The binder, an antibody Fv, covers a surface of helices, strands and neighbouring loops on an ABM domain-containing protein from Shewanella. The sequence shown may be just one domain of that protein.

Target: MGQLWINAGLVTEAGLDTDEVRLALHTLAASTVKEAGCIKFEVLQHQDNPSRFTLWEHWVSSDALSAHFEAEHTLAYLARNLTKVTYIENLTMVTNEEK

Starting design: VH: QVQLQESGPGLVAPSQSLSITCTVSGFSLTDYGVNWVRQPPGKGLEWLGMIYSDGSTKYNSALKSRLSISKDNSKSQVFLKMNSLHTDDTARYYCAREWIMVFDYWGQGTTVTVSS VL: DIVLTQSPASLSASVGETVTITCRASGNVYQLLAWYQQKQGKSPQLLVYYANNLADGVPSRFSGSGSGTQYSLKINSLQPDDFGSYYCQHLAKPRTFGGGTKLEIK

Numbering runs sequentially along each chain, not by an antibody scheme. Binder residues are marked VH or VL, and unmarked residues are the target's. At the start, VH M101 and VL L32 lie against F69, VH I100 against L65, VL Y30 against L78, and VL Y50 against I88. Among the polar contacts, VH K58 forms a salt bridge with E70.

All structures and binding outcomes here are computed estimates, and none has been measured. Each step starts from the best design so far, and its edits carry forward only if they improve on it.

Step 1. Can you tell me if VL L32I compromises binding?

Prediction: Yes, modelled binding is compromised. The CDR-L1 leucine rests on F69, whereas the isoleucine variant cannot be placed reliably. The two side chains are similarly hydrophobic, so shape may matter here.

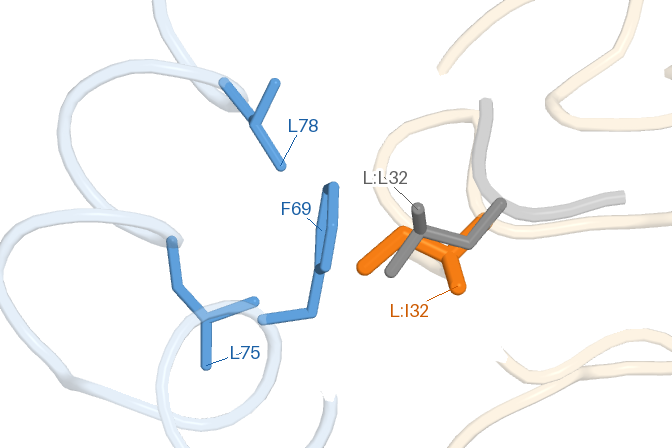
VL L32I is shown near F69, L75 and L78, with the old side chain gray, the new one orange and target residues blue. In every panel, a dashed line is a polar contact in that particular model; only those that persist from model to model count as bonds in the text.

Step 2. Would VH G33Y + VL Y30G + VL L32P tighten or loosen the grip on the target?

Prediction: Loosen it greatly, and no dependable pose emerges. The edits remove the side chains touching L78 and F69 and add a ring where a CDR-H1 glycine makes no steady contact. Any of them could be responsible.

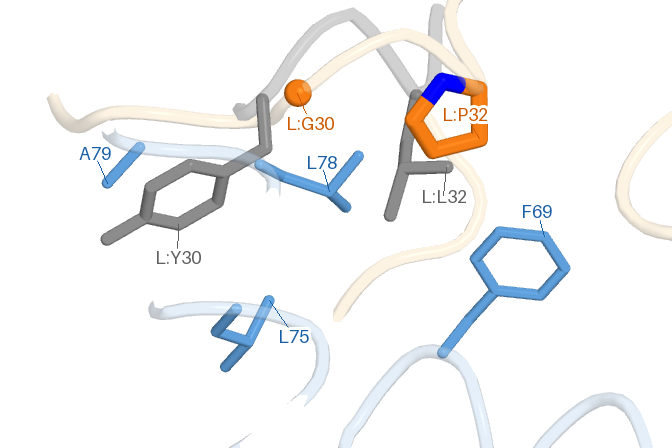
VL Y30G + VL L32P appear near F69, L75, L78 and A79, with the variant laid onto the earlier pose.

Step 3. Would VH D31T + VH E98F + VH W99L likely compromise the binder's hold?

Prediction: Yes, a weaker hold is expected. Beforehand, VH D31 grazes M1 and G2, while in CDR-H3, VH E98 grazes S66 and VH W99 leans on N90. The variant's placement is uncertain, so contacts cannot identify the cause.

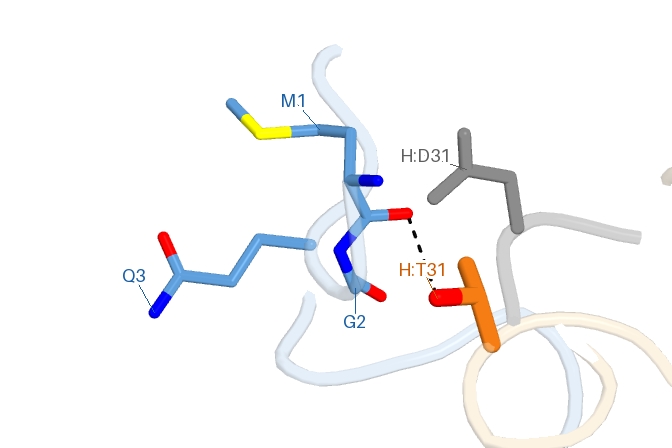
VH D31T is shown beside M1, G2 and Q3.

Step 4. Would one anticipate VH K58N + VL L32R to bind less well than the best design so far?

Prediction: Yes, weaker binding is anticipated, with no trustworthy pose. Asparagine cannot keep the CDR-H2 salt bridge to E70, and arginine brings charge to a position that meets nonpolar F69. Either could be costly.

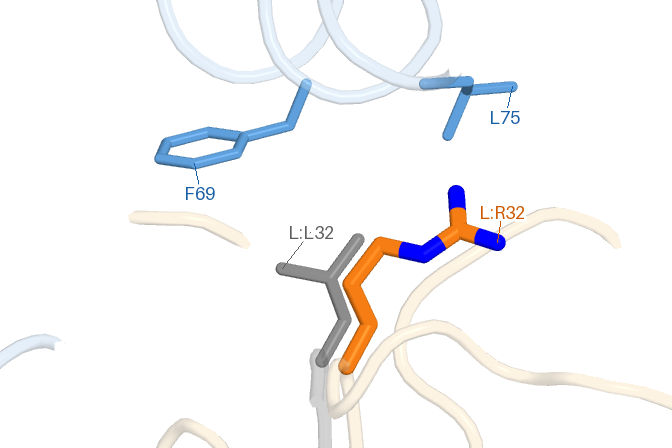
VL L32R is shown with F69 and L75.

Step 5. Does VL L32V + VL Y50K + VL N53D leave binding unchanged?

Prediction: Yes, computed binding is about unchanged. Valine still touches F69, so that position can accept something besides leucine. In CDR-L2, lysine keeps tyrosine's contact with I88 and hydrogen-bonds to its backbone, while VL position 53 stays unengaged. Gains elsewhere, including a salt bridge from VL R95 to E70, bring no net benefit.

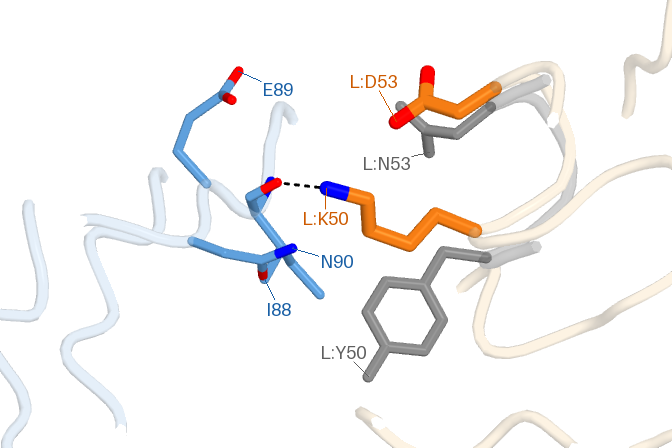
VL Y50K + VL N53D appear near I88, E89 and N90, with the old binder laid onto the new pose.

Step 6. Does the binder bind better with VL Y49F + VL N53M?

Prediction: No, it is expected to bind about the same. Neither original residue has a steady contact. Methionine now lies along V85, T86 and Y87, and the framework phenylalanine brushes I88. VH K58 loses its salt bridge to E70, possibly offsetting these gains.

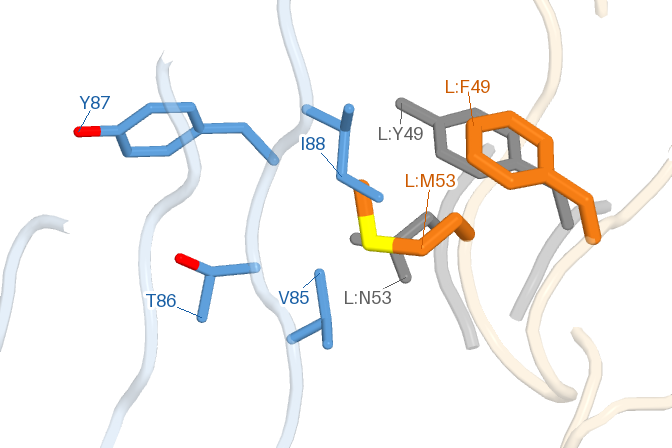
VL Y49F + VL N53M are shown with V85, T86, Y87 and I88.

Step 7. Can you tell me if VH G33H + VL N52D compromises binding?

Prediction: Yes, modelled binding is severely compromised. Neither replaced residue consistently touches the target, yet the variant has no reliable pose. As in step 2, a ring at VH position 33 may fit poorly, though the added negative charge could also matter.

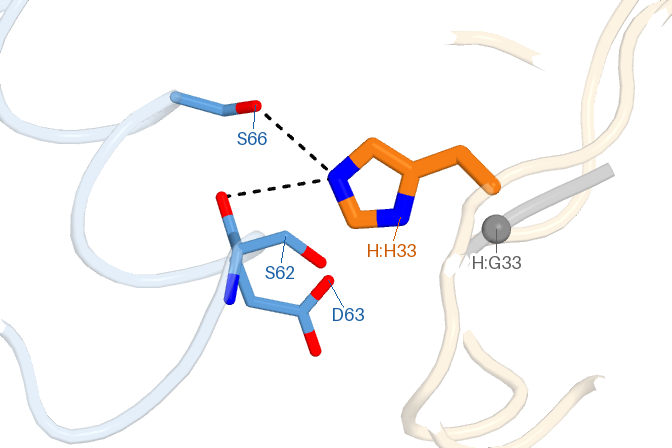
VH G33H is shown near S62, D63 and S66.

Step 8. Would VL Q31K tighten or loosen the grip on the target?

Prediction: Tighten it, so the edit is kept. The CDR-L1 glutamine has no steady partner, but lysine forms a salt bridge with E13 in a target loop. With nothing else edited, this pairing of opposite charges is the likely reason.

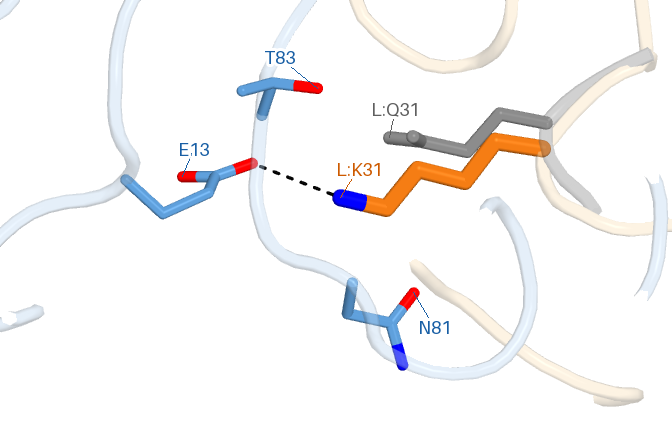
VL Q31K is shown with E13, N81 and T83.

Step 9. Would VH S53T + VL Y30N likely compromise the binder's hold?

Prediction: Unlikely; the modelled hold stays about the same, and neither edit is kept. In CDR-H2, serine's hydrogen bond to S62 gives way to threonine's hydrogen bonds and packing with D63. Asparagine loses tyrosine's contact with L75, retains L78 and A79, and hydrogen-bonds to the A79 backbone. Gains and losses may cancel.

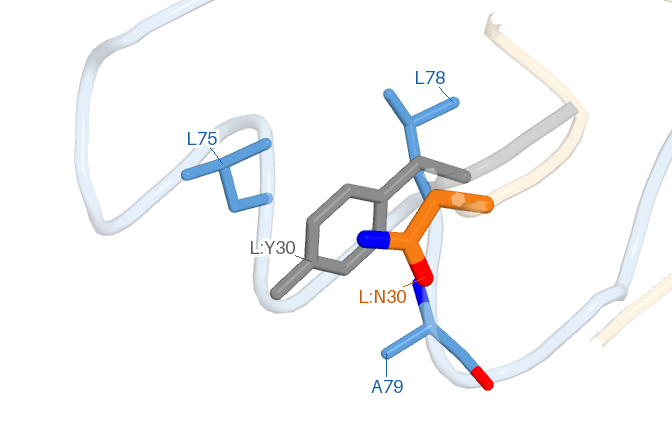
VL Y30N is shown beside L75, L78 and A79.

Step 10. Would one anticipate VH Y52I + VH D54S + VL Y30H to bind less well than the best design so far?

Prediction: Yes, far weaker binding is anticipated. Two tyrosines go at once: VH Y52 from S62 and D63, and VL Y30 from L75, L78 and A79. VH D54 only skims S61. Lost aromatic packing is a plausible cause, but the new pose is too uncertain to confirm it.

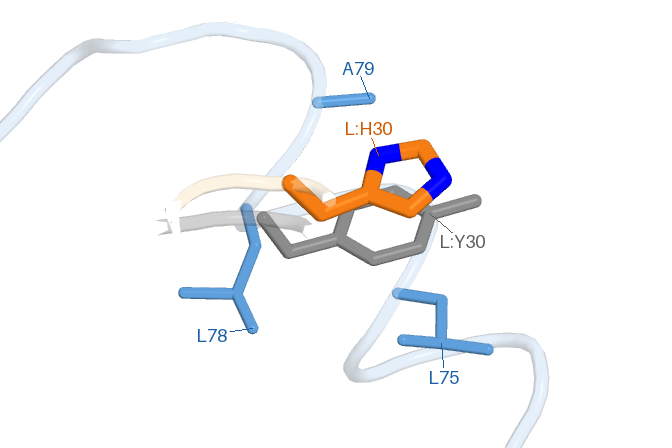
VL Y30H is shown near L75, L78 and A79.

Step 11. Does VH Y32M + VL Y30W + VL L32D leave binding unchanged?

Prediction: No, computed binding drops sharply, and the complex is poorly defined. Aspartate replaces a leucine lying against F69 and L78, where burying a charge is probably expensive. The bulkier tryptophan, or losing the faint touch of VH Y32 on N90, may contribute.

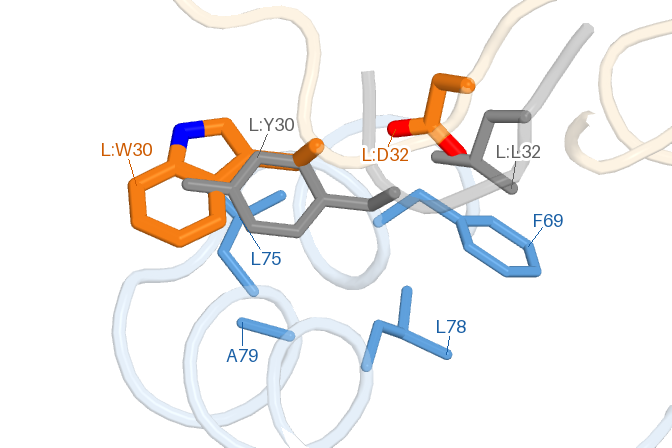
VL Y30W + VL L32D are shown with F69, L75, L78 and A79.

Step 12. Does the binder bind better with VH W99Q + VH M101L + VL A92V?

Prediction: Yes, better binding is expected, and all three edits carry forward. In CDR-H3, tryptophan by now only grazes I88, and glutamine grazes N90 instead. Leucine takes over methionine's contact with F69. In CDR-L3, valine reaches E70 where alanine has no steady contact. Closer packing on this helix may help, but no single edit can be credited.

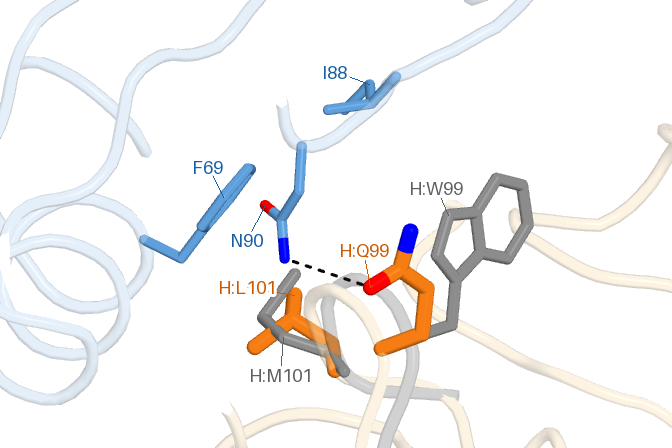
VH W99Q + VH M101L are shown with F69, I88 and N90.

Step 13. Can you tell me if VH G33Q + VH S53T compromises binding?

Prediction: It doesn't; modelled binding strengthens, and both edits are kept. Where glycine has no partner, glutamine hydrogen-bonds to D63, S66 and the S62 backbone. Threonine trades serine's bonds to S62 for bonds and packing with D63. This network apparently outweighs the loss of contacts from VH Y52 to S66 and from VH K58 to E70. A flexible amide may suit this polar patch better than the rings tried earlier.

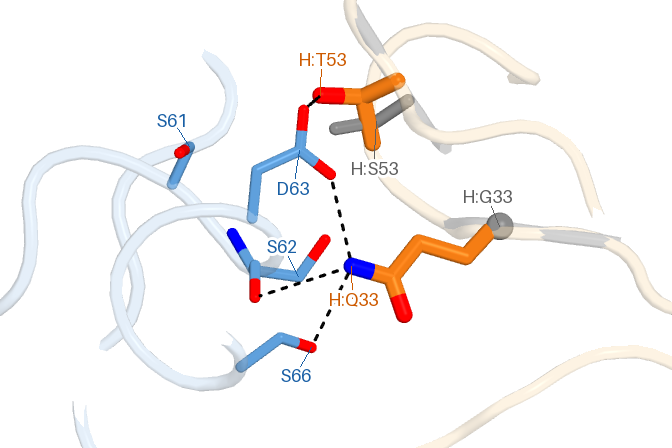
VH G33Q + VH S53T appear near S61, S62, D63 and S66, with the old binder laid onto the new pose.

Step 14. Would VH D31S + VH Y32W tighten or loosen the grip on the target?

Prediction: Loosen it considerably. The backbone hydrogen bond between VH D31 and S62 disappears, and serine merely brushes M1 and L4. Tryptophan presses on N90, which tyrosine only skims, so its bulk may shift CDR-H1 away from S62.

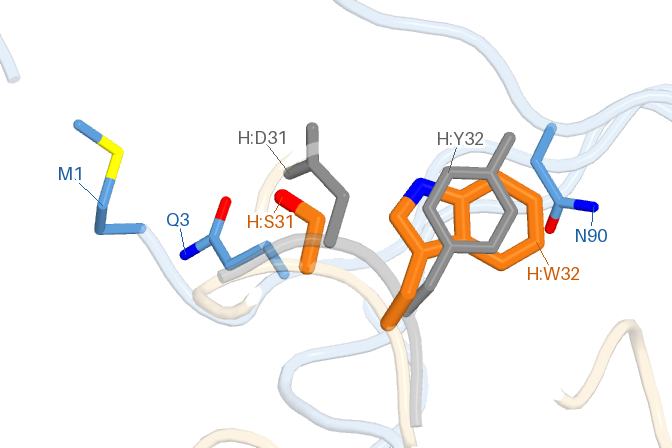
VH D31S + VH Y32W appear near M1, Q3 and N90, with the old binder laid onto the new pose.

Step 15. Would VH F103L likely compromise the binder's hold?

Prediction: Unlikely; the computed hold stays about the same, and the edit is dropped. Neither side chain steadily touches the target from this CDR-H3 position, which probably explains the tolerance.

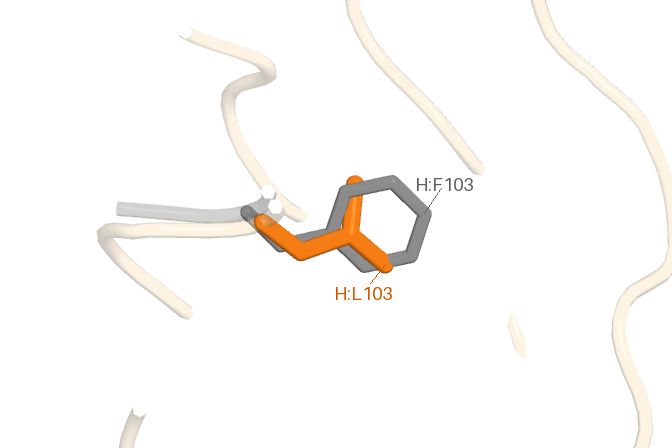
VH F103L is shown, with no target residue close enough to draw.

Step 16. Would one anticipate VH D54I + VH Q99D to bind less well than the best design so far?

Prediction: No, comparable binding is anticipated, and neither edit is kept. Isoleucine removes a negative charge close to D63 while preserving the backbone hydrogen bond. Aspartate turns a faint touch on N90 into a hydrogen bond. Both look helpful, so the contacts do not explain the flat result.

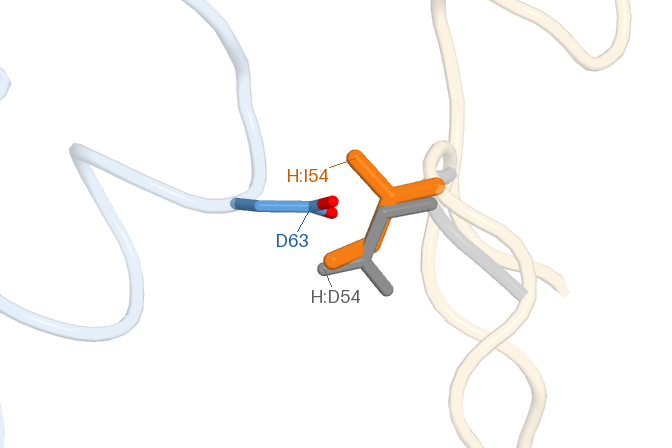
VH D54I is shown beside D63.

Step 17. Does VL Y30E leave binding unchanged?

Prediction: No, computed binding falls steeply. Tyrosine spans L75, L78 and A79, but glutamate touches only L78, and its charge probably suits this nonpolar helix face poorly. VH I100 also loses I88, and VL N53 loses its bond to V85, although VH K58 regains its salt bridge with E70.

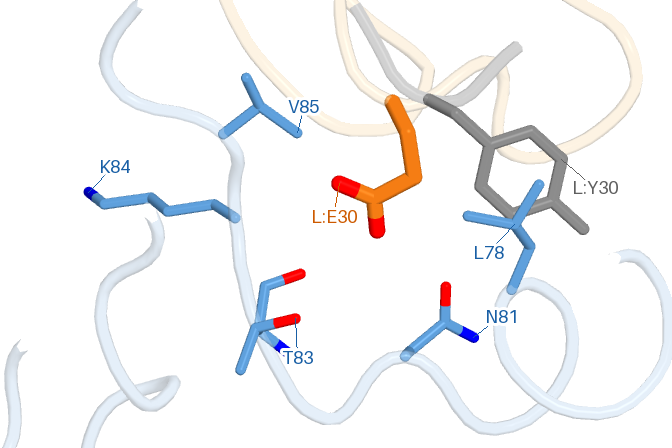
VL Y30E appears near L78, N81, T83, K84 and V85, with the old binder laid onto the new pose.

Step 18. Does the binder bind better with VL V29A + VL Y50F + VL N53V?

Prediction: Yes, better binding is expected, and all three edits are kept. Tyrosine rests on I88 alone, whereas phenylalanine also meets F69 and V85. Valine swaps asparagine's hydrogen bond to the V85 backbone for packing against that residue. VL position 29 has no steady contact either way. A more hydrophobic CDR-L2 seems to suit this patch, though the edits are not tested separately.

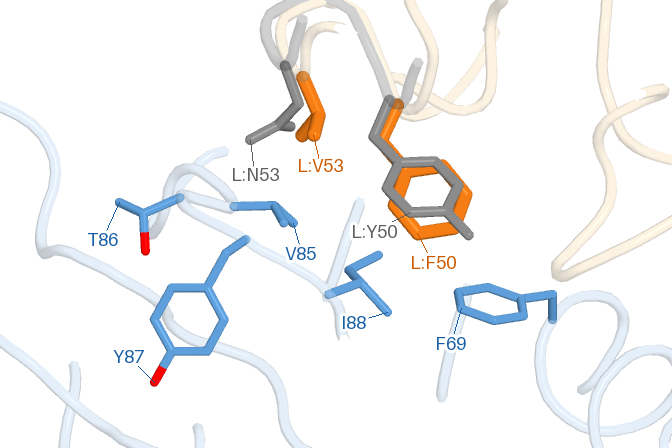
VL Y50F + VL N53V are shown with F69, V85, T86, Y87 and I88.

The best design overall combines steps 8, 12, 13 and 18. It has a confidently modelled interface and is predicted to bind far better than the start.

Final design: VH: QVQLQESGPGLVAPSQSLSITCTVSGFSLTDYQVNWVRQPPGKGLEWLGMIYTDGSTKYNSALKSRLSISKDNSKSQVFLKMNSLHTDDTARYYCAREQILVFDYWGQGTTVTVSS VL: DIVLTQSPASLSASVGETVTITCRASGNAYKLLAWYQQKQGKSPQLLVYFANVLADGVPSRFSGSGSGTQYSLKINSLQPDDFGSYYCQHLVKPRTFGGGTKLEIK

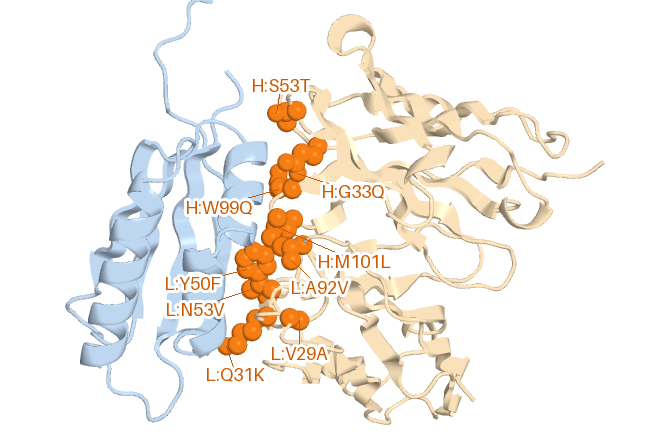
The whole final complex shows the target in pale blue, the binder in pale orange and side chains that differ from the start as orange spheres.

Against this target, the predictions favor hydrophobic side chains on and around F69: VH L101, VL L32, VL F50 and VL V92. This nonpolar cover extends through VH I100 to L65 and I88, through VL V53 to V85, and through the ring of VL Y30 to L75, L78 and A79.

At the polar sites, they favor hydrogen-bonding partners for S62, D63 and S66, supplied by VH Q33, VH T53 and the nearby backbone. VH Q99 serves N90, and a positive charge at VL position 31 pairs with E13.

The clearest things to avoid are glutamate at VL position 30 and isoleucine at VL position 32, each predicted to weaken binding on its own. With less certainty, because they come only alongside other edits, the predictions also disfavor charge or proline at VL position 32, rings at VH position 33, and replacing VH D31, VH Y32 or VH Y52.